# Changing a minibinder against a DUF1999 protein

The target is a DUF1999 domain-containing protein from Deinococcus. Its site combines a helical patch of alanine, aromatic and arginine residues with strands bearing both hydrophobic and polar side chains.

None of these 76-residue minibinders was made or tested; all structures and outcomes are computed.

Target sequence: MTLFRYRQFSQPDFEVMQALDLAEQRRTAPEYDVLPEREQEARLSSSLAALRHYERSGHSFVAEGQDDHVRGYVLAQSVWQGDRPAVFVRALVLDDAQDEDMRRGLLRAVVKSAYDAAVYEVHLPVTPELHAAARAEEAHLTGQYAVIHLGTRAESAPGKKLRREG

Starting binder: GIKIKKDRIIFKGEEYPLIKIFDDEKKTVKIIVSGFPPKDPLELFQMFLKLVDVAMKYDEYIVNLEISKEKVEVEN

Backbone model:
Amino acid sequence: MTLFRYRQFSQPDFEVMQALDLAEQRRTAPEYDVLPEREQEARLSSSLAALRHYERSGHSFVAEGQDDHVRGYVLAQSVWQGDRPAVFVRALVLDDAQDEDMRRGLLRAVVKSAYDAAVYEVHLPVTPELHAAARAEEAHLTGQYAVIHLGTRAESAPGKKLRREG
Amino acid sequence: GIKIKKDRIIFKGEEYPLIKIFDDEKKTVKIIVSGFPPKDPLELFQMFLKLVDVAMKYDEYIVNLEISKEKVEVEN
């Protein structure tokens, strides 16, 4: 069991976050290294401009291991839909894709941050790797997309509610 | 002061008004896609991704994003 500390990130974290993103792309796309450089860049979520943007917009976090090294991150921000804000998860990246505790902890940090800001929906794309974390948050699945409803109102929400195991 | 720029964004072959409201004193910009009724939550997320691509062009600003089903009027 590895305990992680979750905190907002800043500019000293950028290099390690970019390294994590690159490693994730290489792991999930065997052809990555033979793509044109422009396509390689387009697949990364951690450009300098992107990290500056998420640093300023809140709801994004890194996970530090007990050795104080950044081991994963999540990028998220709020978007307004008229008078209703929602937090959208752009990316969630780990140094170890098998570390389910870190994945759940990063998503939980976003959920808590949204709730603390009085934002009651968190939207995420649900890849196979994210399904267990989305289930732990009891998300309503709408295909490859899920909404986590916070507070007392999830019972009538659209989509298939994922139930916790155990 | 406040400066308003009007532009367009293309999504699945359709054009939508893209309104940018700059507050140069606060270093903020609000970016609004106007009149965009998503068919489902996935389409909403896809428009969000396009707005993030626009937002990254303003890396000196705090960027606030809005996706509005209603037409947004900001003329002066």

Each mutant changes binder residues in the template, the best design so far, and is compared with it.

## L49Y, D59Y and E60Q

Q: In the binder's helix, L49 touches target R90. In the following loop, D59 forms a salt bridge with target R52, while E60 has no steady partner. What do L49Y, D59Y and E60Q do?

A: The mutant ranks far worse and cannot be placed confidently. Removing negative charge near the target's arginines may contribute.

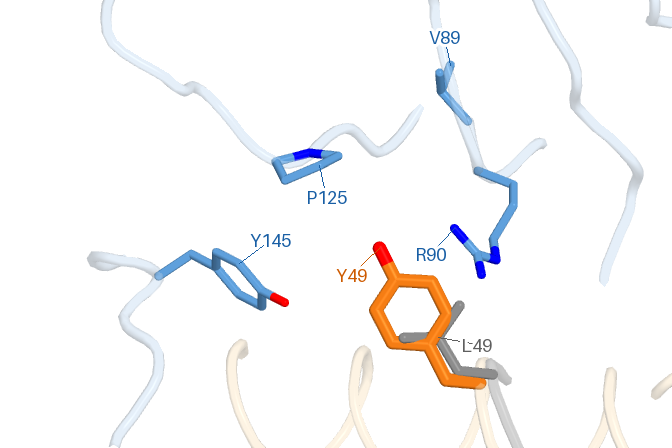
L49Y (old side chain gray, new orange) with target V89, R90, P125 and Y145 (blue). These views use one predicted model apiece and draw its polar contacts as dashes; a bond that most other predictions lack is treated as absent in the text.

## L44A

Q: Helix residue L44 rests against target Q81 and F88. How does L44A fare?

A: It is predicted to bind more tightly and becomes the template. A44 still touches F88, while binder L42 gains target Y145, and binder V63 and L65 reach target Q77. A smaller side chain may let the helix settle better.

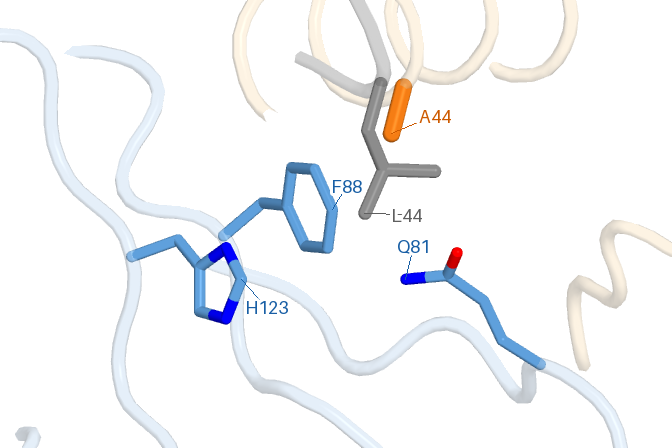
L44A with target Q81, F88 and H123.

## L42V, V52Y and D59L

Q: Helix residues L42 and V52 touch target Y145 and Y54 respectively, and D59 pairs with target R52. What follows from L42V, V52Y and D59L?

A: Predicted binding is far weaker, with no reliable pose. Crowding at binder position 52 or the lost charge could be responsible.

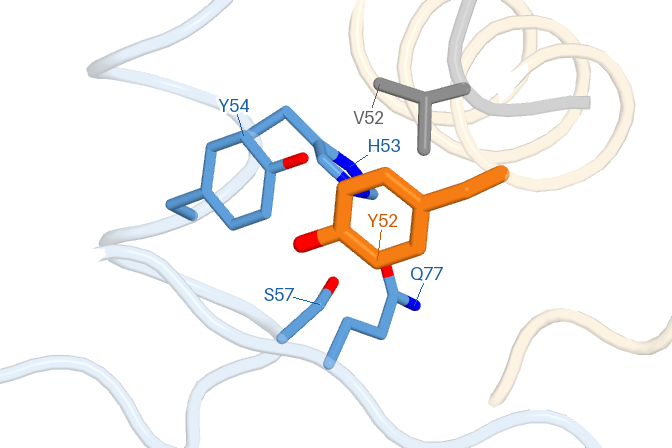
V52Y, overlaid on the template's pose, with target H53, Y54 and Q77.

## F48L, E66F and I67L

Q: Helix residue F48 lies against target Q77, V79 and F88. On the binder's strand, E66 touches target W80, while I67 contacts V79 and bonds to W80's backbone. What about F48L, E66F and I67L?

A: This mutant is far inferior by the score, and its placement is uncertain. Leucine may fail to fill the space of F48's ring, though no change is isolated.

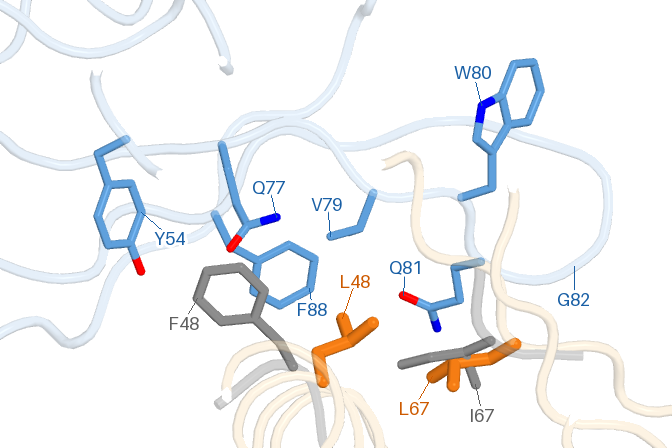
F48L and I67L with target Q77, V79, W80 and F88.

## F45Y and M56L

Q: Along the helix, F45 meets target F88, V89 and P125, and M56 covers target A49 and A50. How do F45Y and M56L fare?

A: Together they are predicted to strengthen binding, and both are kept. Y45 hydrogen-bonds to V89's backbone and L56 adds target H53, although binder V52 and V63 lose contacts. Either the new hydroxyl or leucine's branched shape could explain the gain.

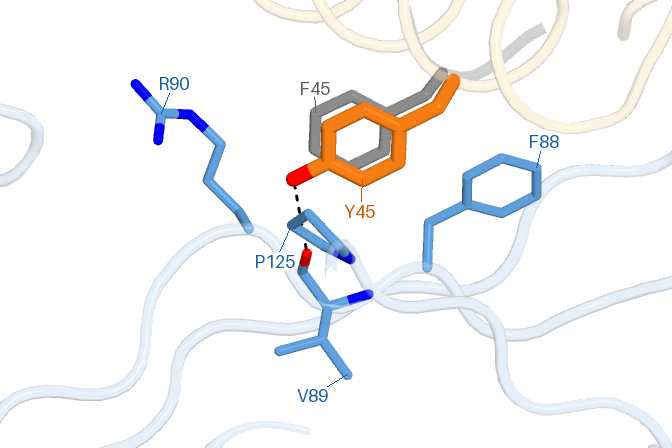
F45Y with target F88, V89, R90 and P125.

## L56H

Q: Binder L56 now sits against target A49, A50 and H53. What does L56H do?

A: It ranks worse, so leucine stays. Histidine touches the same residues, so contacts alone give no explanation. Its polar ring may suit the alanine methyl groups less well.

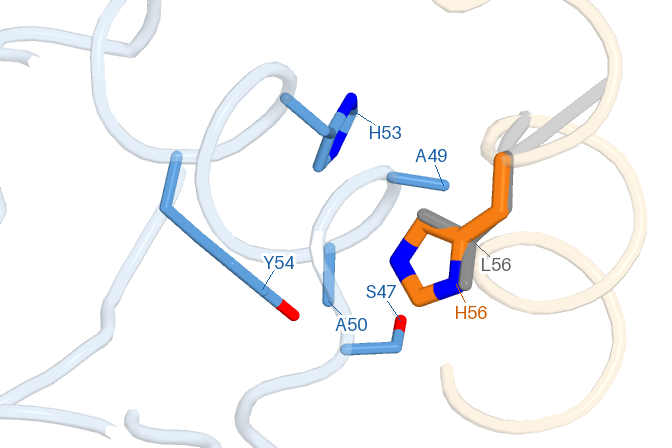
L56H with target A49, A50 and H53.

## L49W and I67D

Q: Binder L49 leans on target R90, and I67 lies along target V79 and W80. What happens with L49W and I67D?

A: The pair is predicted to weaken binding greatly, leaving no dependable pose. Tryptophan may be too bulky, or aspartate too polar beside V79.

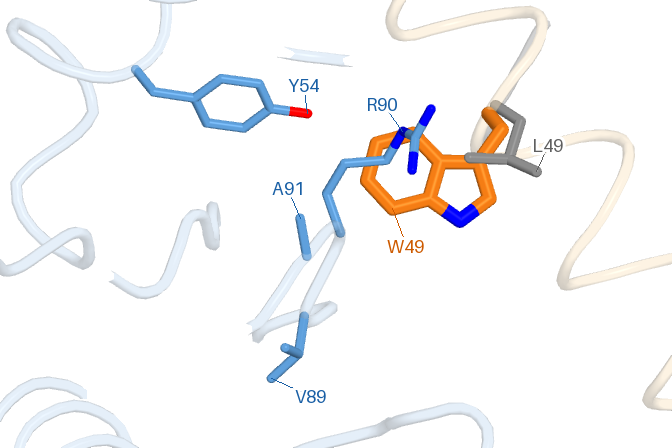
L49W, overlaid on the template's pose, with target Y54, V89 and R90.

## F48Y, I62D and E66H

Q: Binder F48 contacts target Q77, V79, F88 and R90. Strand residues I62 and E66 touch target R56 and W80 respectively. What comes of F48Y, I62D and E66H?

A: The mutant is superior by the score and becomes the template. Y48 keeps the ring's contacts and hydrogen-bonds to target Y54 and Q77. D62 only grazes R56, H66 stays on W80, and I67 gains a backbone bond to target G82. The hydroxyl is a plausible contributor, but the changes cannot be separated.

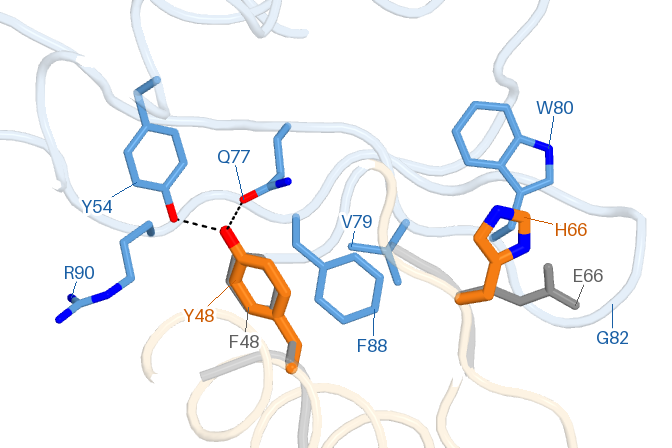
F48Y and E66H with target Y54, Q77, W80 and F88.

## L56H and D59P

Q: Binder L56 covers target A49, A50 and H53. D59 touches target A49, pairs with R52 and bonds through its backbone to R56. How do L56H and D59P compare?

A: They rank far worse. H56 retains its neighbours, but P59 keeps only the R56 bond. L56H alone cost less on the previous template, suggesting that the lost salt bridge or proline's rigidity adds harm.

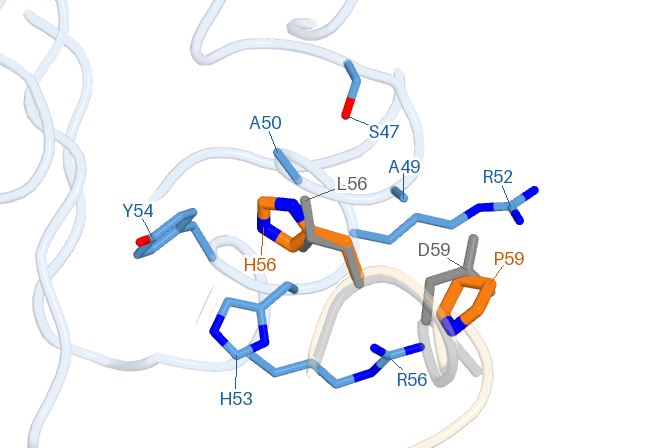
L56H and D59P with target A49, R52, H53 and R56.

## D62E, L65W and I67Q

Q: Binder D62 brushes target R56, while L65 and I67 both contact target V79 and pair with W80's backbone. What do D62E, L65W and I67Q do?

A: The mutant is predicted to bind far more weakly, with no trustworthy placement. Bulk or polarity around V79 may disturb the strand pairing.

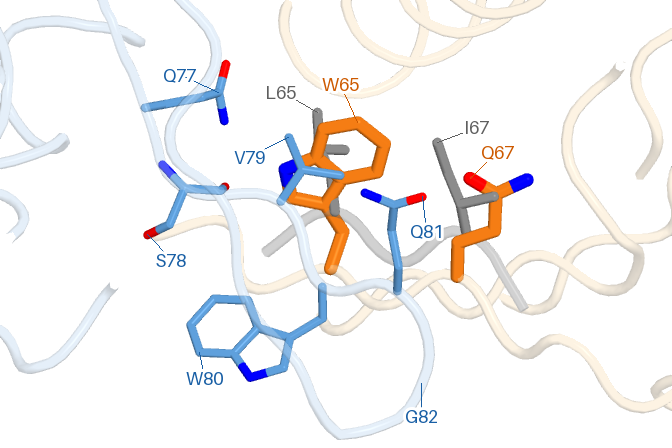
L65W and I67Q, overlaid on the template's pose, with target V79 and W80.

## A44M, D62Y and I67Q

Q: Binder A44 touches target F88, D62 skims target R56, and I67 meets target V79, W80 and G82. What about A44M, D62Y and I67Q?

A: By the score, this is far inferior, and its pose is unresolved. Methionine may restore unhelpful bulk, though either strand change could also matter.

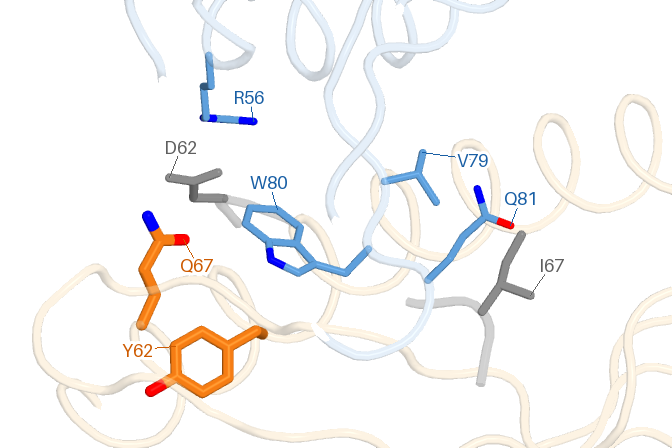
D62Y and I67Q, overlaid on the template's pose, with target R56, V79 and W80.

## P38S and V63R

Q: Binder loop residue P38 lightly contacts target Q81, and strand residue V63 rests on target H53. What follows from P38S and V63R?

A: Much weaker binding is predicted, without a clear pose to explain it. Serine may loosen the loop, or arginine may be repelled by the target's arginine-bearing helix.

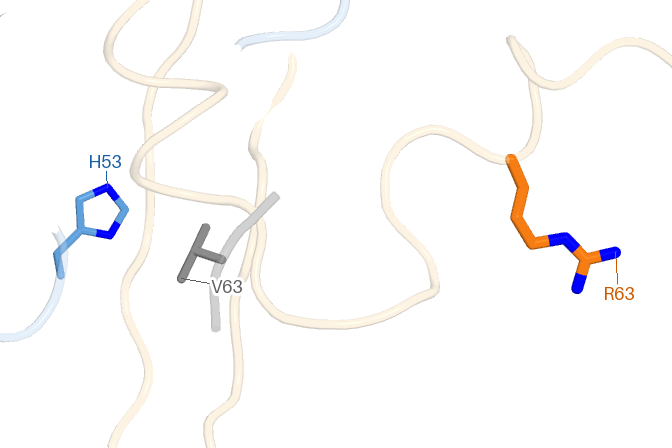
V63R, overlaid on the template's pose, with target H53.

## L49W, V52W and I67Y

Q: Binder L49 touches target R90, V52 hardly reaches target Y54 and Q77, and I67 covers target V79. How do L49W, V52W and I67Y fare?

A: They rank far worse. W49 keeps R90, W52 reaches target S45 and R90 and hydrogen-bonds to Y54, and Y67 adds target Q81. These richer contacts do not explain the loss; the large rings may introduce strain.

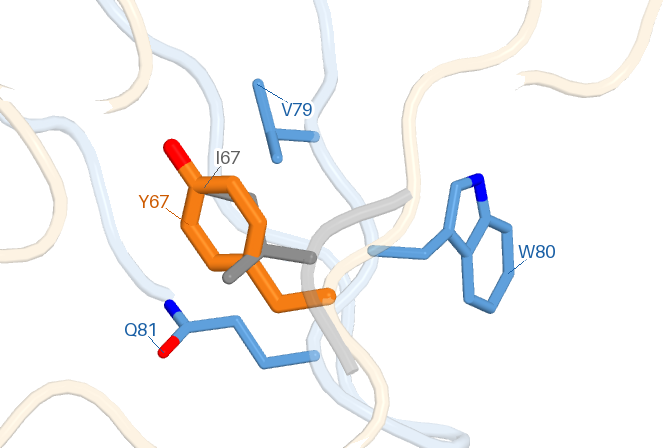
I67Y with target V79, W80 and Q81.

## V52Y, L56Y and V63N

Q: Binder V52 grazes target Y54 and Q77, while L56 and V63 share target H53. What happens with V52Y, L56Y and V63N?

A: The changes are predicted to weaken binding sharply, and no convincing pose emerges. The tyrosines may crowd the target's helix, while asparagine replaces a hydrophobic partner of H53.

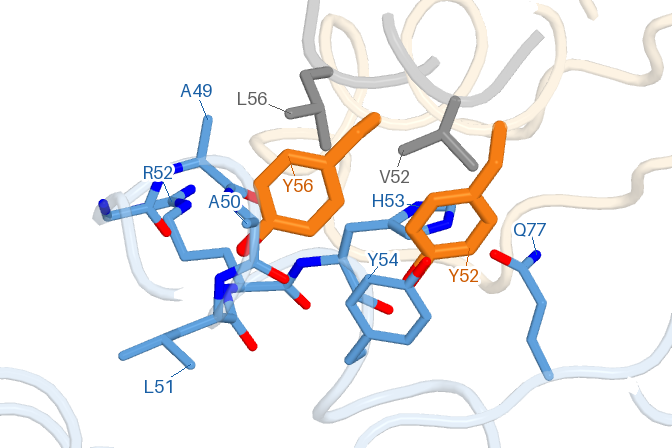
V52Y and L56Y, overlaid on the template's pose, with target A49, A50, H53 and Y54.

## E60D, Y61W and I67D

Q: In the binder's loop, E60 now forms a salt bridge with target R52, and Y61's backbone bonds to target R56. I67 rests on target V79. What do E60D, Y61W and I67D do?

A: The mutant ranks far worse. W61 and D67 keep their backbone bonds and D67 gains target Q81, but D60 loses R52 and D67 loses V79. Binder Y48 and V63 also lose contacts. Backbone bonding apparently cannot make up for these side-chain losses.

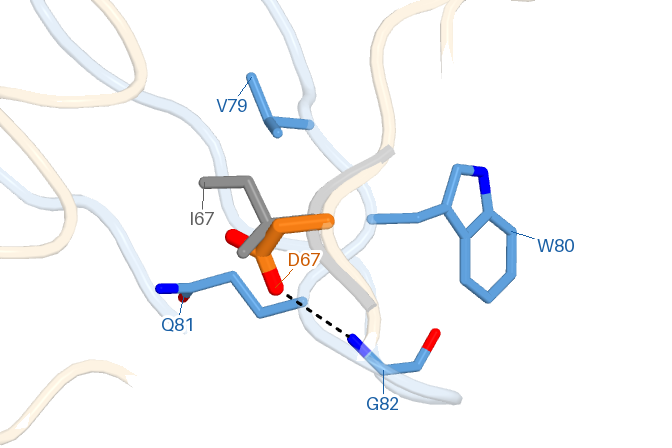
I67D with target V79, W80, Q81 and G82.

## What this target wants

The best design carries L44A, F45Y, F48Y, M56L, I62D and E66H. It ranks far better than the start, with a confidently predicted interface.

Final binder: GIKIKKDRIIFKGEEYPLIKIFDDEKKTVKIIVSGFPPKDPLEAYQMYLKLVDVALKYDEYDVNLHISKEKVEVEN

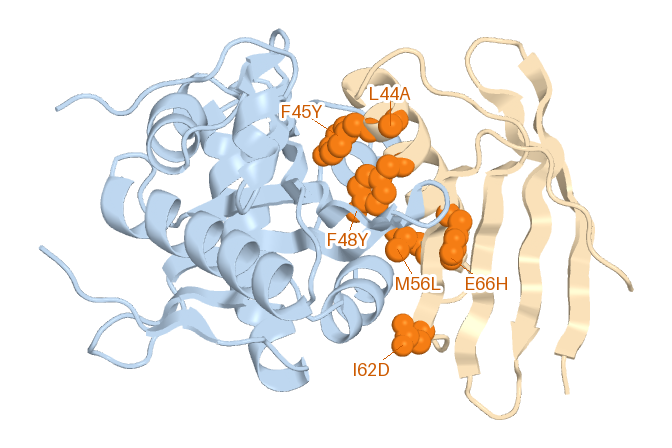
The final complex, with target pale blue, binder pale orange and changed side chains as orange spheres.

On the binder's helix, the predictions favor alanine over leucine at 44, beside target F88, and leucine over histidine at 56, against the target's alanines. Only these preferences rest on single changes. Grouped changes support tyrosines at 45 and 48, whose rings contact target F88 while their hydroxyls find polar partners.

In the binder's loop, the favored design keeps acidic D59 and E60 beside target R52. Its strand sets V63 against target H53 and aliphatic L65 and I67 against target V79, pairing backbones with W80.

The predictions discourage combinations that put large rings at binder positions 49 or 52, remove D59's charge, or replace V63, L65 or I67. Modest changes that preserve the fit do better here than added bulk.